Target, a bacterial RelE/StbE-family toxin: MSLRWTRTALADLDAIFAAIAQDRPRAAERVIMALLSLGGGLLRHPRQGRPGRLHQTRELAAPRLPYVIVYALSPSLIDVETDVTILRVVHGAMRWPPEVPPQ
Starting antibody Fv, heavy chain (VH) then light chain (VL): VH: EVQLVESGPALVKPTQTLTLTCSFSGFSLSDSYVIVSWIRQPPGKALEWLALIFTDDAEDYITYSSSLKTRLTISKDTSKSQVVLTMTNMDPVDTATYYCARDDLSDDSTNEDFDLWGRGTLVTVSS VL: QPVLTQPPSASGTPGQRVTISCSGSSSNSGYYGVSWYQQVPGTAPKLLIYGNNKRPSGVPDRFSGSKSATSASLAISGLQSEDEADYYCAARYLIGEIYYVFGGGTKLTVL

Predicted complex (target, then binder):
Amino acid sequence: MSLRWTRTALADLDAIFAAIAQDRPRAAERVIMALLSLGGGLLRHPRQGRPGRLHQTRELAAPRLPYVIVYALSPSLIDVETDVTILRVVHGAMRWPPEVPPQ
Amino acid sequence: EVQLVESGPALVKPTQTLTLTCSFSGFSLSDSYVIVSWIRQPPGKALEWLALIFTDDAEDYITYSSSLKTRLTISKDTSKSQVVLTMTNMDPVDTATYYCARDDLSDDSTNEDFDLWGRGTLVTVSS
Amino acid sequence: QPVLTQPPSASGTPGQRVTISCSGSSSNSGYYGVSWYQQVPGTAPKLLIYGNNKRPSGVPDRFSGSKSATSASLAISGLQSEDEADYYCAARYLIGEIYYVFGGGTKLTVL
């Protein structure tokens, strides 16, 4: 089993950091650490998120933060373990899914 | 008075496992947004970052130096105000002074990296 | 993880201005900026500069830092004999995971 952040998900984290850090750089660090830790927890509990609005995705809402981790599960070809791919980190008020699925 | 103190063996034989403890006073890991790192320095050589731990009540966030990650384990014991580093398969090239250091995220008015260091502990790896 | 490169040595005479460079790969952006540490032999490192150009309380204003797109620099003006030490740059990276990188260090000699 594995956990991977897509390039787009990493860009989402960067944008979240930049928006907060303009005024509160230490708060921006704490938010990014919380989101990284939450995403890492999907290795232990891959199905903890709800079925996602986008087909074949799941969504994990961050406690106490206005963010949602959008991710996909895929079976491993070698064993019965599950691979986790984090696709996006979106603000809870953001229109989701967009017209074209994220890459 | 806020302090970090490293402790561990001064001498380790090749292939043995090193365990180092960083003990804190003057603050609590459970009440602070604090990153604790381990950094080493071989005699006459450069500082090398090894590992960090950051925690809240639910989950620890941990990263390791990419070149050493298969040999390192970092953990905390909040009740003892300690962070512990374990390094496996020690070799004479691992002879160094080992430091723990703090980066405090609790106050938005500061943006200092390692503002507090322990005094370091020398570990010699020799037959 | 990227590499931060510093000259292995630098020198100056009392009263002069000395600069020490710190350069990284093109992917080495450092979101929290570059920090600089002074290490007197036999002691732990001490923070001199954080966030590229900010000084902690108690650090004299003759120490200054700057950063361009490709490198960072520590400047020491009014050089004094007690400035003879090793100097390290460092950066913290955030994208994907959080980690630190130290430069190779610069031994400053005061002639």
């Amino acid at each position: 089993m594995s956990l991977r952040w897509t390039r787009t998900a990493l860009a989402d984290l960067d944008a979240i950091f930049a928006a907060i850090a303009q005024d509160r750089p230490r708060a921006a660090e704490r938010v990014i650490m919380a989101l990284l830790s939450l995403g890492g927890g999907l290795l232990r509990h891959p199905r903890q998120g709800r079925p996602g609005r986008l087909h074949q995705t799941r969504e994990l809402a961050a406690p106490r933060l206005p963010y949602v981790i959008v991710y996909a599960l895929s079976p491993s070809l070698i064993d019965v373990e599950t691979d986790v791919t984090i696709l996006r980190v979106v603000h809870g008020a953001m229109r989701w899914p967009p017209e074209v699925p994220p890459q | 008075e806020v302090q970090l103190v490293e402790s561990g063996p001064a001498l380790v034989k090749p292939t043995q496992t090193l365990t180092l403890t960083c003990s804190f006073s003057g603050f609590s890991l459970s009440d602070s947004y604090v990153i604790v790192s381990w950094i080493r320095q071989p005699p006459g050589k450069a500082l090398e970052w090894l590992a960090l731990i950051f925690t809240d009540d639910a989950e620890d966030y941990i990263t390791y130096s990419s070149s050493l990650k298969t040999r390192l384990t970092i953990s905390k014991d909040t009740s003892k105000s300690q962070v512990v580093l374990t390094m496996t398969n020690m070799d004479p090239v691992d002879t160094a002074t080992y430091y723990c250091a703090r980066d405090d995220l609790s106050d938005d008015s500061t943006n200092e990296d390692f503002d507090l260091w322990g005094r370091g502990t020398l570990v010699t790896v020799s037959s | 993880q990227p590499v931060l490169t510093q000259p292995p040595s630098a020198s100056g005479t009392p009263g002069q201005r000395v600069t020490i460079s710190c350069s990284g790969s093109s992917s080495n952006s450092g979101y929290y900026g570059v920090s600089w540490y002074q290490q007197v032999p036999g002691t732990a490192p001490k923070l001199l500069i954080y966030g590229n150009n900010k000084r902690p309380s108690g650090v004299p204003d003759r120490f200054s830092g700057s950063k361009s797109a490709t490198s960072a620099s520590l400047a020491i003006s009014g050089l004094q004999s007690e400035d003879e030490a090793d100097y390290y740059c460092a950066a913290r990276y955030l994208i994907g995971e959080i980690y630190y990188v130290f430069g190779g260090g610069t031994k400053l000699t005061v002639l």

RelE-family toxins cut messenger RNA, and their partner antitoxins hold them in check. Residues are numbered sequentially along each chain as shown, not by an antibody scheme.

The starting antibody sits mainly on the target's helices. The surface there mixes greasy residues (Leu10, Phe17, Met33, Leu36) with positive ones (Arg26, Arg30, Arg44) and two acids, Asp14 and Glu29. VH covers the arginines and Met33: its Asp103 pairs with target Arg26, Asp108 with Arg30 and Glu59 with Arg44, while Tyr33, Ile35 and Phe54 supply nonpolar contact. VL reaches Leu10, Asp14 and Phe17 through its first and third CDR loops. All structures and binding effects described here are computed; none has been measured in the laboratory.

Each mutant below is compared with the parent sequence, meaning the best design so far.

## Trial 1: L105D in VH

VH Leu105, in CDR-H3, lies against target Arg26, Glu29 and Arg30, and its backbone hydrogen-bonds to Arg30. The mutation L105D puts a short, charged side chain here. Predicted binding is greatly reduced, and the parent sequence stays as it was. The model cannot place Asp105 reliably. Losing a greasy side chain probably costs more than a negative charge near the arginines can repay.

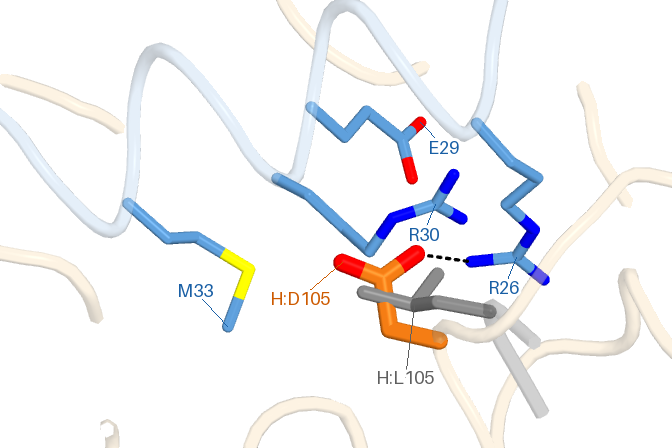
VH L105D near target Arg26, Glu29, Arg30 and Met33, with the old side chain gray, the new one orange and target residues blue. The close-ups each come from a single predicted structure, whose polar contacts are dashed; some don't hold up in repeat predictions, and the text doesn't count them.

## Trial 2: I98V in VL

VL Ile98, in CDR-L3, touches target Met33 and Leu36. I98V trims it slightly while keeping it nonpolar. This mutation is predicted to boost binding, so Val98 joins the parent sequence. Val98 still meets Met33 but no longer Leu36, and VH Asp108 gains contact with target Arg24. One contact traded for another does not really explain the gain.

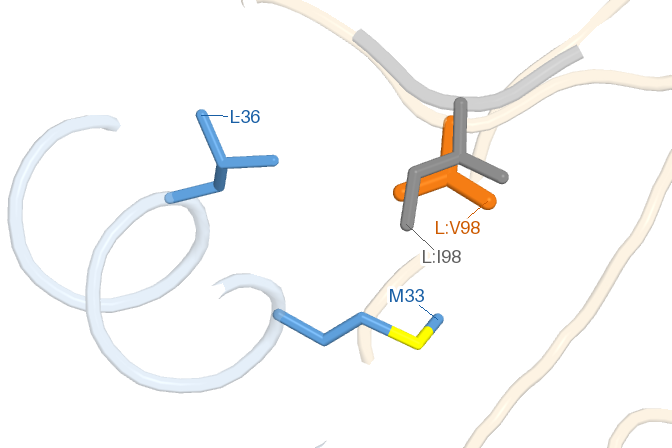
VL I98V beside target Met33 and Leu36.

## Trial 3: D104Q in VH

VH Asp104, in CDR-H3, forms a hydrogen bond to target Arg26 through its backbone. D104Q swaps its acid for a neutral amide. The mutant is predicted to diminish binding and is set aside. The backbone bond survives, and new salt bridges even appear from VH Asp107 to Arg30 and from VH Glu112 to Arg26. However, VH Leu105 loses Arg26, and Asp108 loses its contacts with Arg24 and Arg26. Removing a negative charge near Arg26 may contribute.

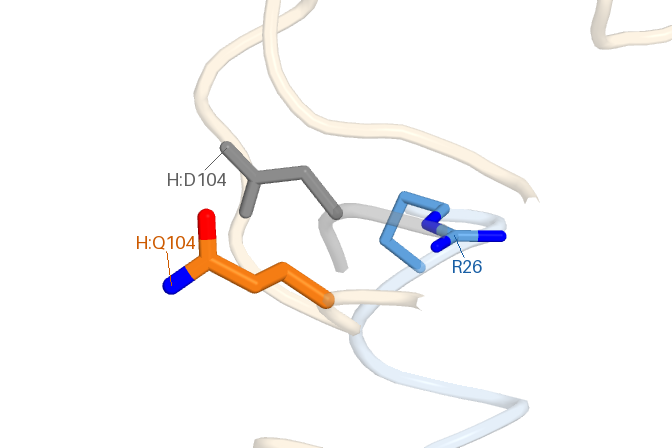
VH D104Q near target Arg26.

## Trial 4: Y61F in VH

VH Tyr61, in CDR-H2, rests on target Met33, Leu36 and Ser37. Y61F removes only its hydroxyl group. Predicted binding is reduced, and Tyr61 stays. Phe61 touches the same three residues; the one listed loss is distant, between VL Leu94 and target Phe17. The hydroxyl's polarity may matter, but the contacts do not show how.

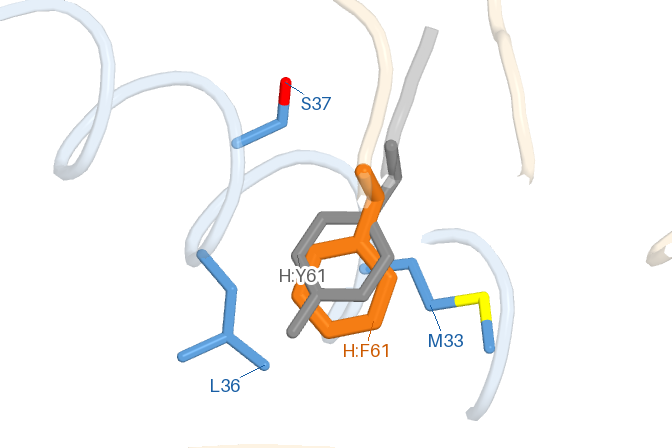
VH Y61F over target Met33, Leu36 and Ser37.

## Trial 5: Y31R, G33L and G96I in VL

Three VL mutations arrive together. Tyr31, in CDR-L1, hydrogen-bonds to target Asp14 and touches Phe17. Gly33, in the same loop, has no lasting contact, and Gly96, in CDR-L3, only grazes Leu10 and Leu36. With all three changed, predicted binding is improved, and the triple mutant becomes the parent sequence. Arg31 now forms a salt bridge with Asp14 and covers Leu13 and Phe17; Leu33 reaches Phe17, Pro25 and Glu29; Ile96 sits at the edge of Trp5, Leu10 and Leu36. Opposite charge at Asp14 and added nonpolar surface both plausibly help, but the trial cannot divide the credit.

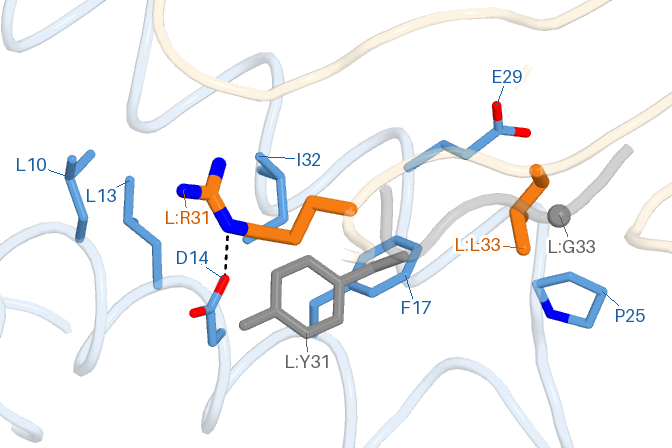
VL Y31R and G33L near target Leu10, Leu13, Asp14, Phe17, Pro25, Glu29 and Ile32, with the old binder laid onto the new pose.

## Trial 6: F54L in VH

VH Phe54, in CDR-H2, covers target Met33 and Ser37. F54L keeps the position greasy but gives up the aromatic ring. The mutation is predicted to diminish binding, so Phe54 remains. Leu54 holds Met33 alone, and nearby VH Asp56 and Leu105 lose Ala34 and Met33 respectively. The smaller side chain probably covers too little surface.

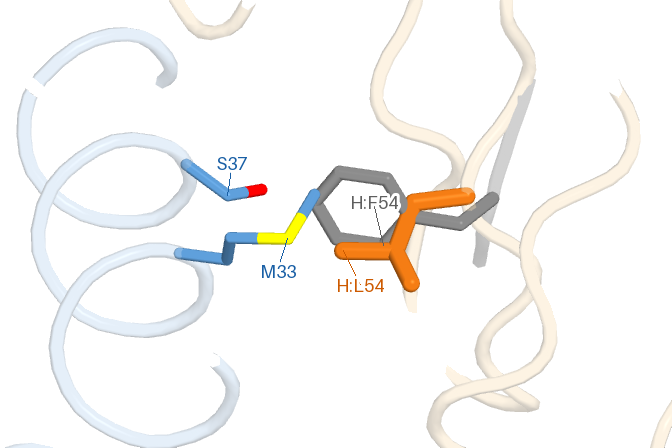
VH F54L beside target Met33 and Ser37.

## Trial 7: E59D and D107L in VH, L33S in VL

VH Glu59 forms a salt bridge with target Arg44, VH Asp107 another with Arg30, and VL Leu33 touches Phe17, Pro25 and Glu29. The mutations shorten the first, make the second greasy and make the third small and polar. For the combination, predicted binding falls sharply, and none of the three is kept. Asp59 retains its salt bridge and adds a backbone hydrogen bond to Ser37. Leu107 still touches Arg30 but cannot pair with its charge, and Ser33 has no stable contact. Those last two losses are plausible causes, though they cannot be separated.

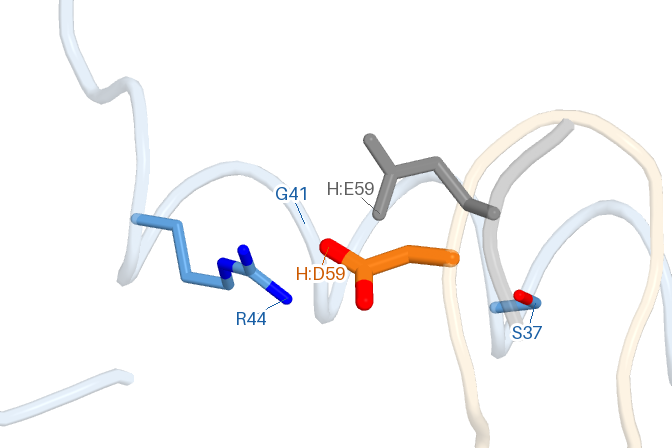
VH E59D near target Ser37, Gly41 and Arg44.

## Trial 8: G30M in VL

VL Gly30, in CDR-L1, comes only marginally close to target Phe17. G30M adds a long, nonpolar side chain. The mutant is predicted to diminish binding strongly, and Gly30 stays. Met30 finds no stable partner of its own. VL Tyr32 and Leu94 gain Phe17, but VL Arg31 loses Leu13, and VH Leu105 and Phe114 lose Met33 and Arg26. The added bulk may disturb the neighboring contacts.

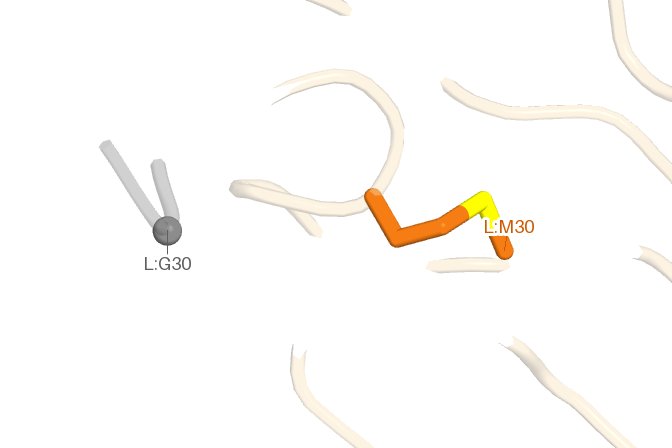
VL G30M with the old binder laid onto the new pose; no target residue is close enough to be drawn.

## Trial 9: Y61G and L105G in VH, L94Y in VL

Here VH Tyr61 touches target Ser37; VH Leu105 covers Arg26, Glu29, Arg30 and Met33, with its backbone bonded to Arg30; and VL Leu94 meets Glu29, Ile32 and Met33. Two mutations strip side chains away, and the third installs a larger aromatic one. Predicted binding is greatly reduced, leaving the parent sequence unchanged. None of the three new residues is placed with confidence. Lost side-chain contact is a likely factor, but the share of each mutation is unknown.

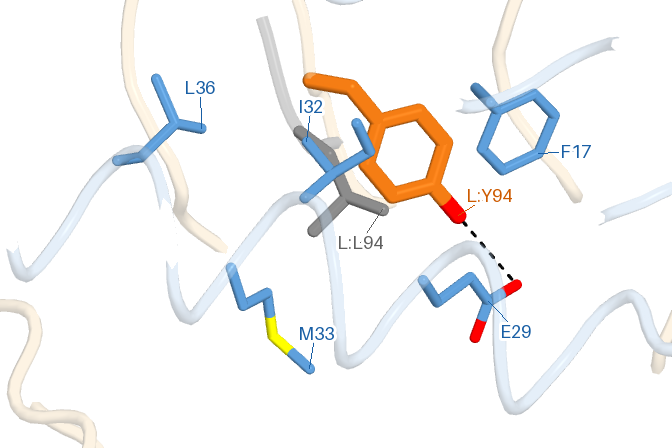
VL L94Y near target Phe17, Glu29, Ile32, Met33 and Leu36.

## Trial 10: L94S in VL

VL Leu94, in CDR-L3, lies against target Glu29, Ile32 and Met33. L94S alone replaces it with a small polar residue. The predicted loss of binding is large, and Leu94 is retained. Ser94 makes no lasting contact, and VH Leu105 and Phe114 both lose Arg26. Serine is probably too small and polar to replace leucine's nonpolar contact.

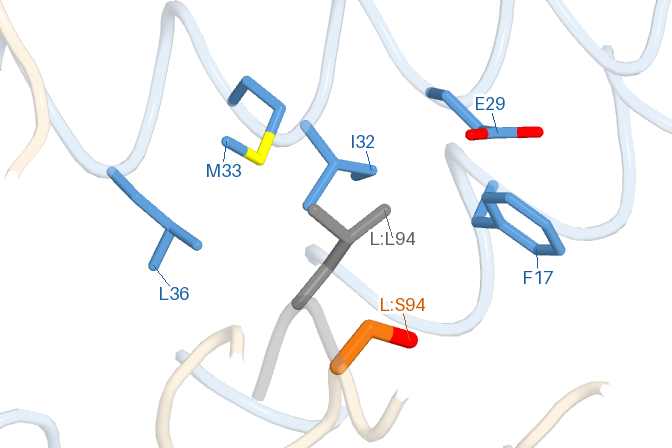
VL L94S near target Phe17, Glu29, Ile32, Met33 and Leu36.

## Trial 11: F114L in VH, R31K and K54H in VL

VH Phe114 touches target Arg26. VL Arg31 pairs with Asp14 and covers Leu13 and Phe17, while VL Lys54 touches Pro25. All three are replaced by residues of broadly related character. Together they are predicted to diminish binding greatly, so all three are rejected. Lys31 keeps the salt bridge with Asp14 but not the surrounding contacts; Leu114 and His54 have no stable ones. Reduced contact may explain the drop, without showing which mutation matters most.

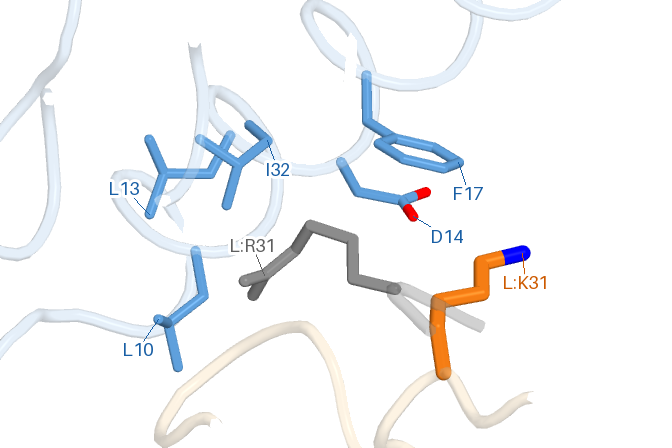
VL R31K near target Leu10, Leu13, Asp14, Phe17 and Ile32.

## Trial 12: L94I in VL

VL Leu94 again starts on target Glu29, Ile32 and Met33. L94I preserves size and greasiness, changing only where the side chain branches. Predicted binding is reduced, and the leucine stays. Ile94 touches Phe17 instead of the original three residues, while VH Leu105 loses Met33. Side-chain shape, and not just nonpolar character, seems to count here.

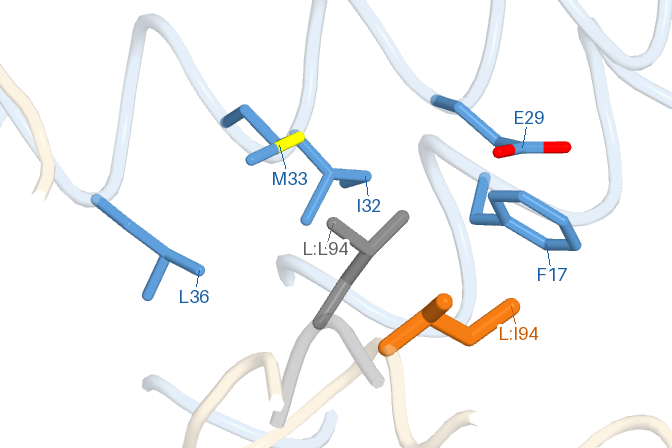
VL L94I near target Phe17, Glu29, Ile32, Met33 and Leu36.

## Trial 13: E112G in VH

VH Glu112, in CDR-H3, has no lasting target contact in the parent sequence. E112G removes its side chain and charge. The mutation is predicted to boost binding, and Gly112 is carried forward. Gly112 itself only skims Arg26. Elsewhere, VH Tyr33 gains Met33, Asp56 hydrogen-bonds to Ser37 and Asp108 pairs with Arg30, though VH Asp104 and Phe114 lose Arg26. These gains may outweigh the losses, but the contacts do not show why glycine brings them about.

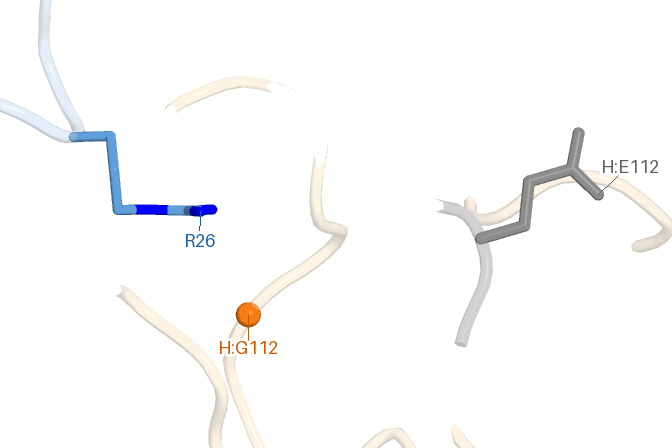
VH E112G near target Arg26, with the old binder laid onto the new pose.

## Trial 14: R31P in VL

VL Arg31 forms a salt bridge with target Asp14, hydrogen-bonds through its side chain to the backbone of Leu10, and covers Leu13, Phe17 and Ile32. R31P substitutes a compact, uncharged residue. Predicted binding drops by a large margin, and Arg31 stays. Pro31 merely approaches Asp14. It has no charge to pair with that acid, which probably accounts for part of the loss.

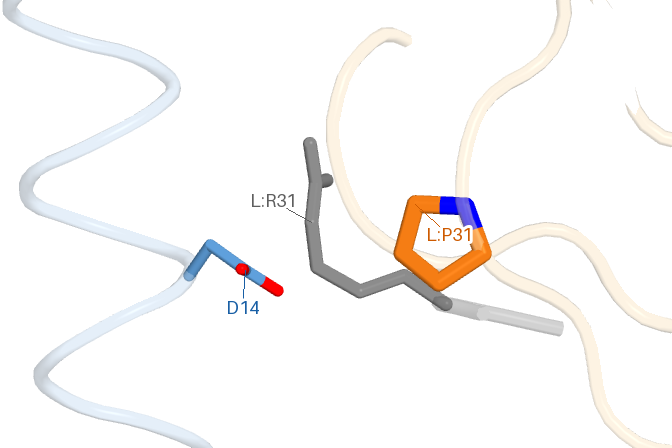
VL R31P near target Asp14, with the old binder laid onto the new pose.

## Trial 15: I96F in VL

VL Ile96, in CDR-L3, touches target Trp5 and Leu10. I96F offers a larger, aromatic side chain. Predicted binding is essentially unchanged, and the parent sequence keeps Ile96. Phe96 holds Trp5 but not Leu10, and VL Val98 loses Met33. Both residues are nonpolar, which may be what this spot chiefly requires.

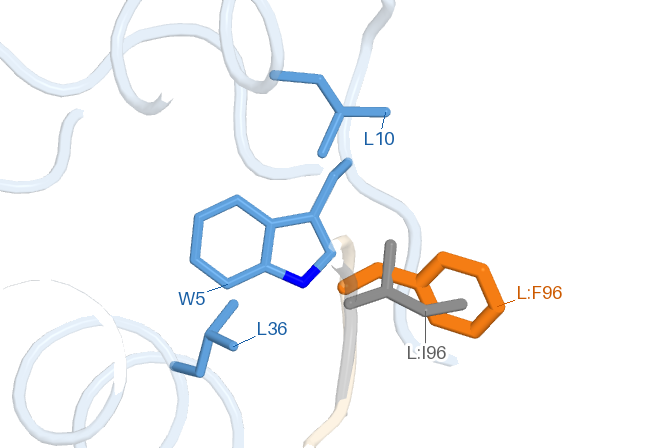
VL I96F near target Trp5, Leu10 and Leu36.

## Trial 16: E97G in VL

VL Glu97, in CDR-L3, comes only marginally near target Leu36. E97G deletes its charged side chain. The mutant is predicted to diminish binding, and Glu97 is retained. Gly97 has no stable contact. VH Tyr33 and Leu105 lose Met33, and VH Asp56 loses its hydrogen bond to Ser37, although VH Glu59 and Tyr61 gain contacts. So slight a local contact does not explain the result.

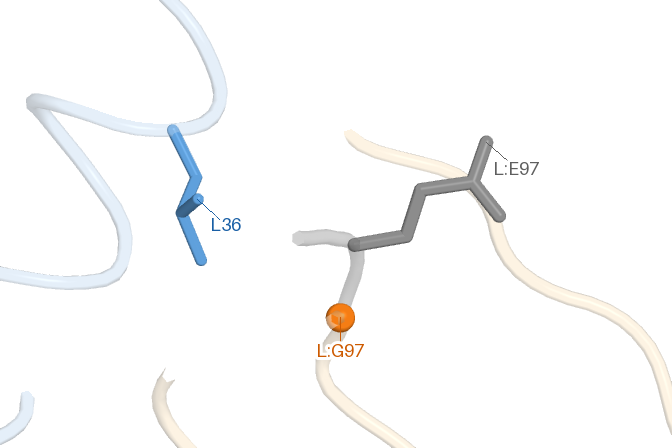
VL E97G near target Leu36.

## The final design

The best design carries E112G in VH and Y31R, G33L, G96I and I98V in VL. Its predicted binding is far better than that of the starting antibody.

Final antibody Fv, VH then VL: VH: EVQLVESGPALVKPTQTLTLTCSFSGFSLSDSYVIVSWIRQPPGKALEWLALIFTDDAEDYITYSSSLKTRLTISKDTSKSQVVLTMTNMDPVDTATYYCARDDLSDDSTNGDFDLWGRGTLVTVSS VL: QPVLTQPPSASGTPGQRVTISCSGSSSNSGRYLVSWYQQVPGTAPKLLIYGNNKRPSGVPDRFSGSKSATSASLAISGLQSEDEADYYCAARYLIIEVYYVFGGGTKLTVL

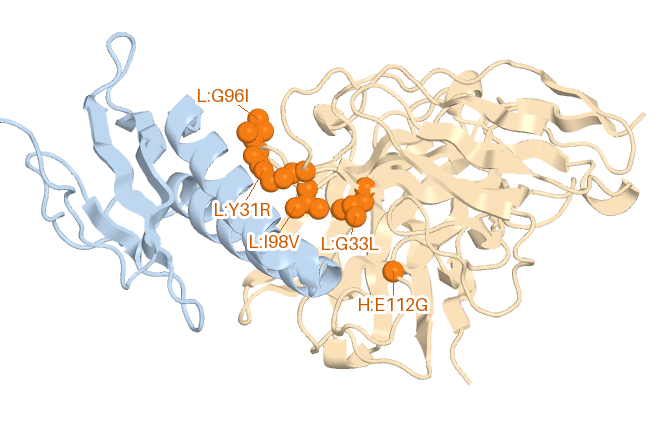
The whole final complex, with the target pale blue, the binder pale orange and the side chains that differ from the start shown as orange spheres.

## What this target wants from a binder

The predictions favor nonpolar side chains around target Met33. VH Leu105 and VL Leu94 look most demanding: polar replacements made alone at either cost a great deal, and even isoleucine falls short at VL 94. VH Phe54 favors its aromatic bulk, VL 98 prefers valine to isoleucine, and VL 96 accepts isoleucine or phenylalanine.

Charge should complement the surface. Arginine at VL 31 suits target Asp14; proline fails there in isolation, while lysine's poor showing comes only within a triple mutant. Acids facing Arg26, Arg30 and Arg44 fit the same logic, and neutralizing VH Asp104 is unfavorable. VH Glu59 and Asp107 were changed only in combination, so their individual worth remains open, as does that of VL Leu33.

Some preferences are clearer than their causes: tyrosine at VH 61, glutamate at VL 97 and glycine at VH 112. What to avoid is bulk at VL Gly30, and small or polar residues where leucine covers the helices.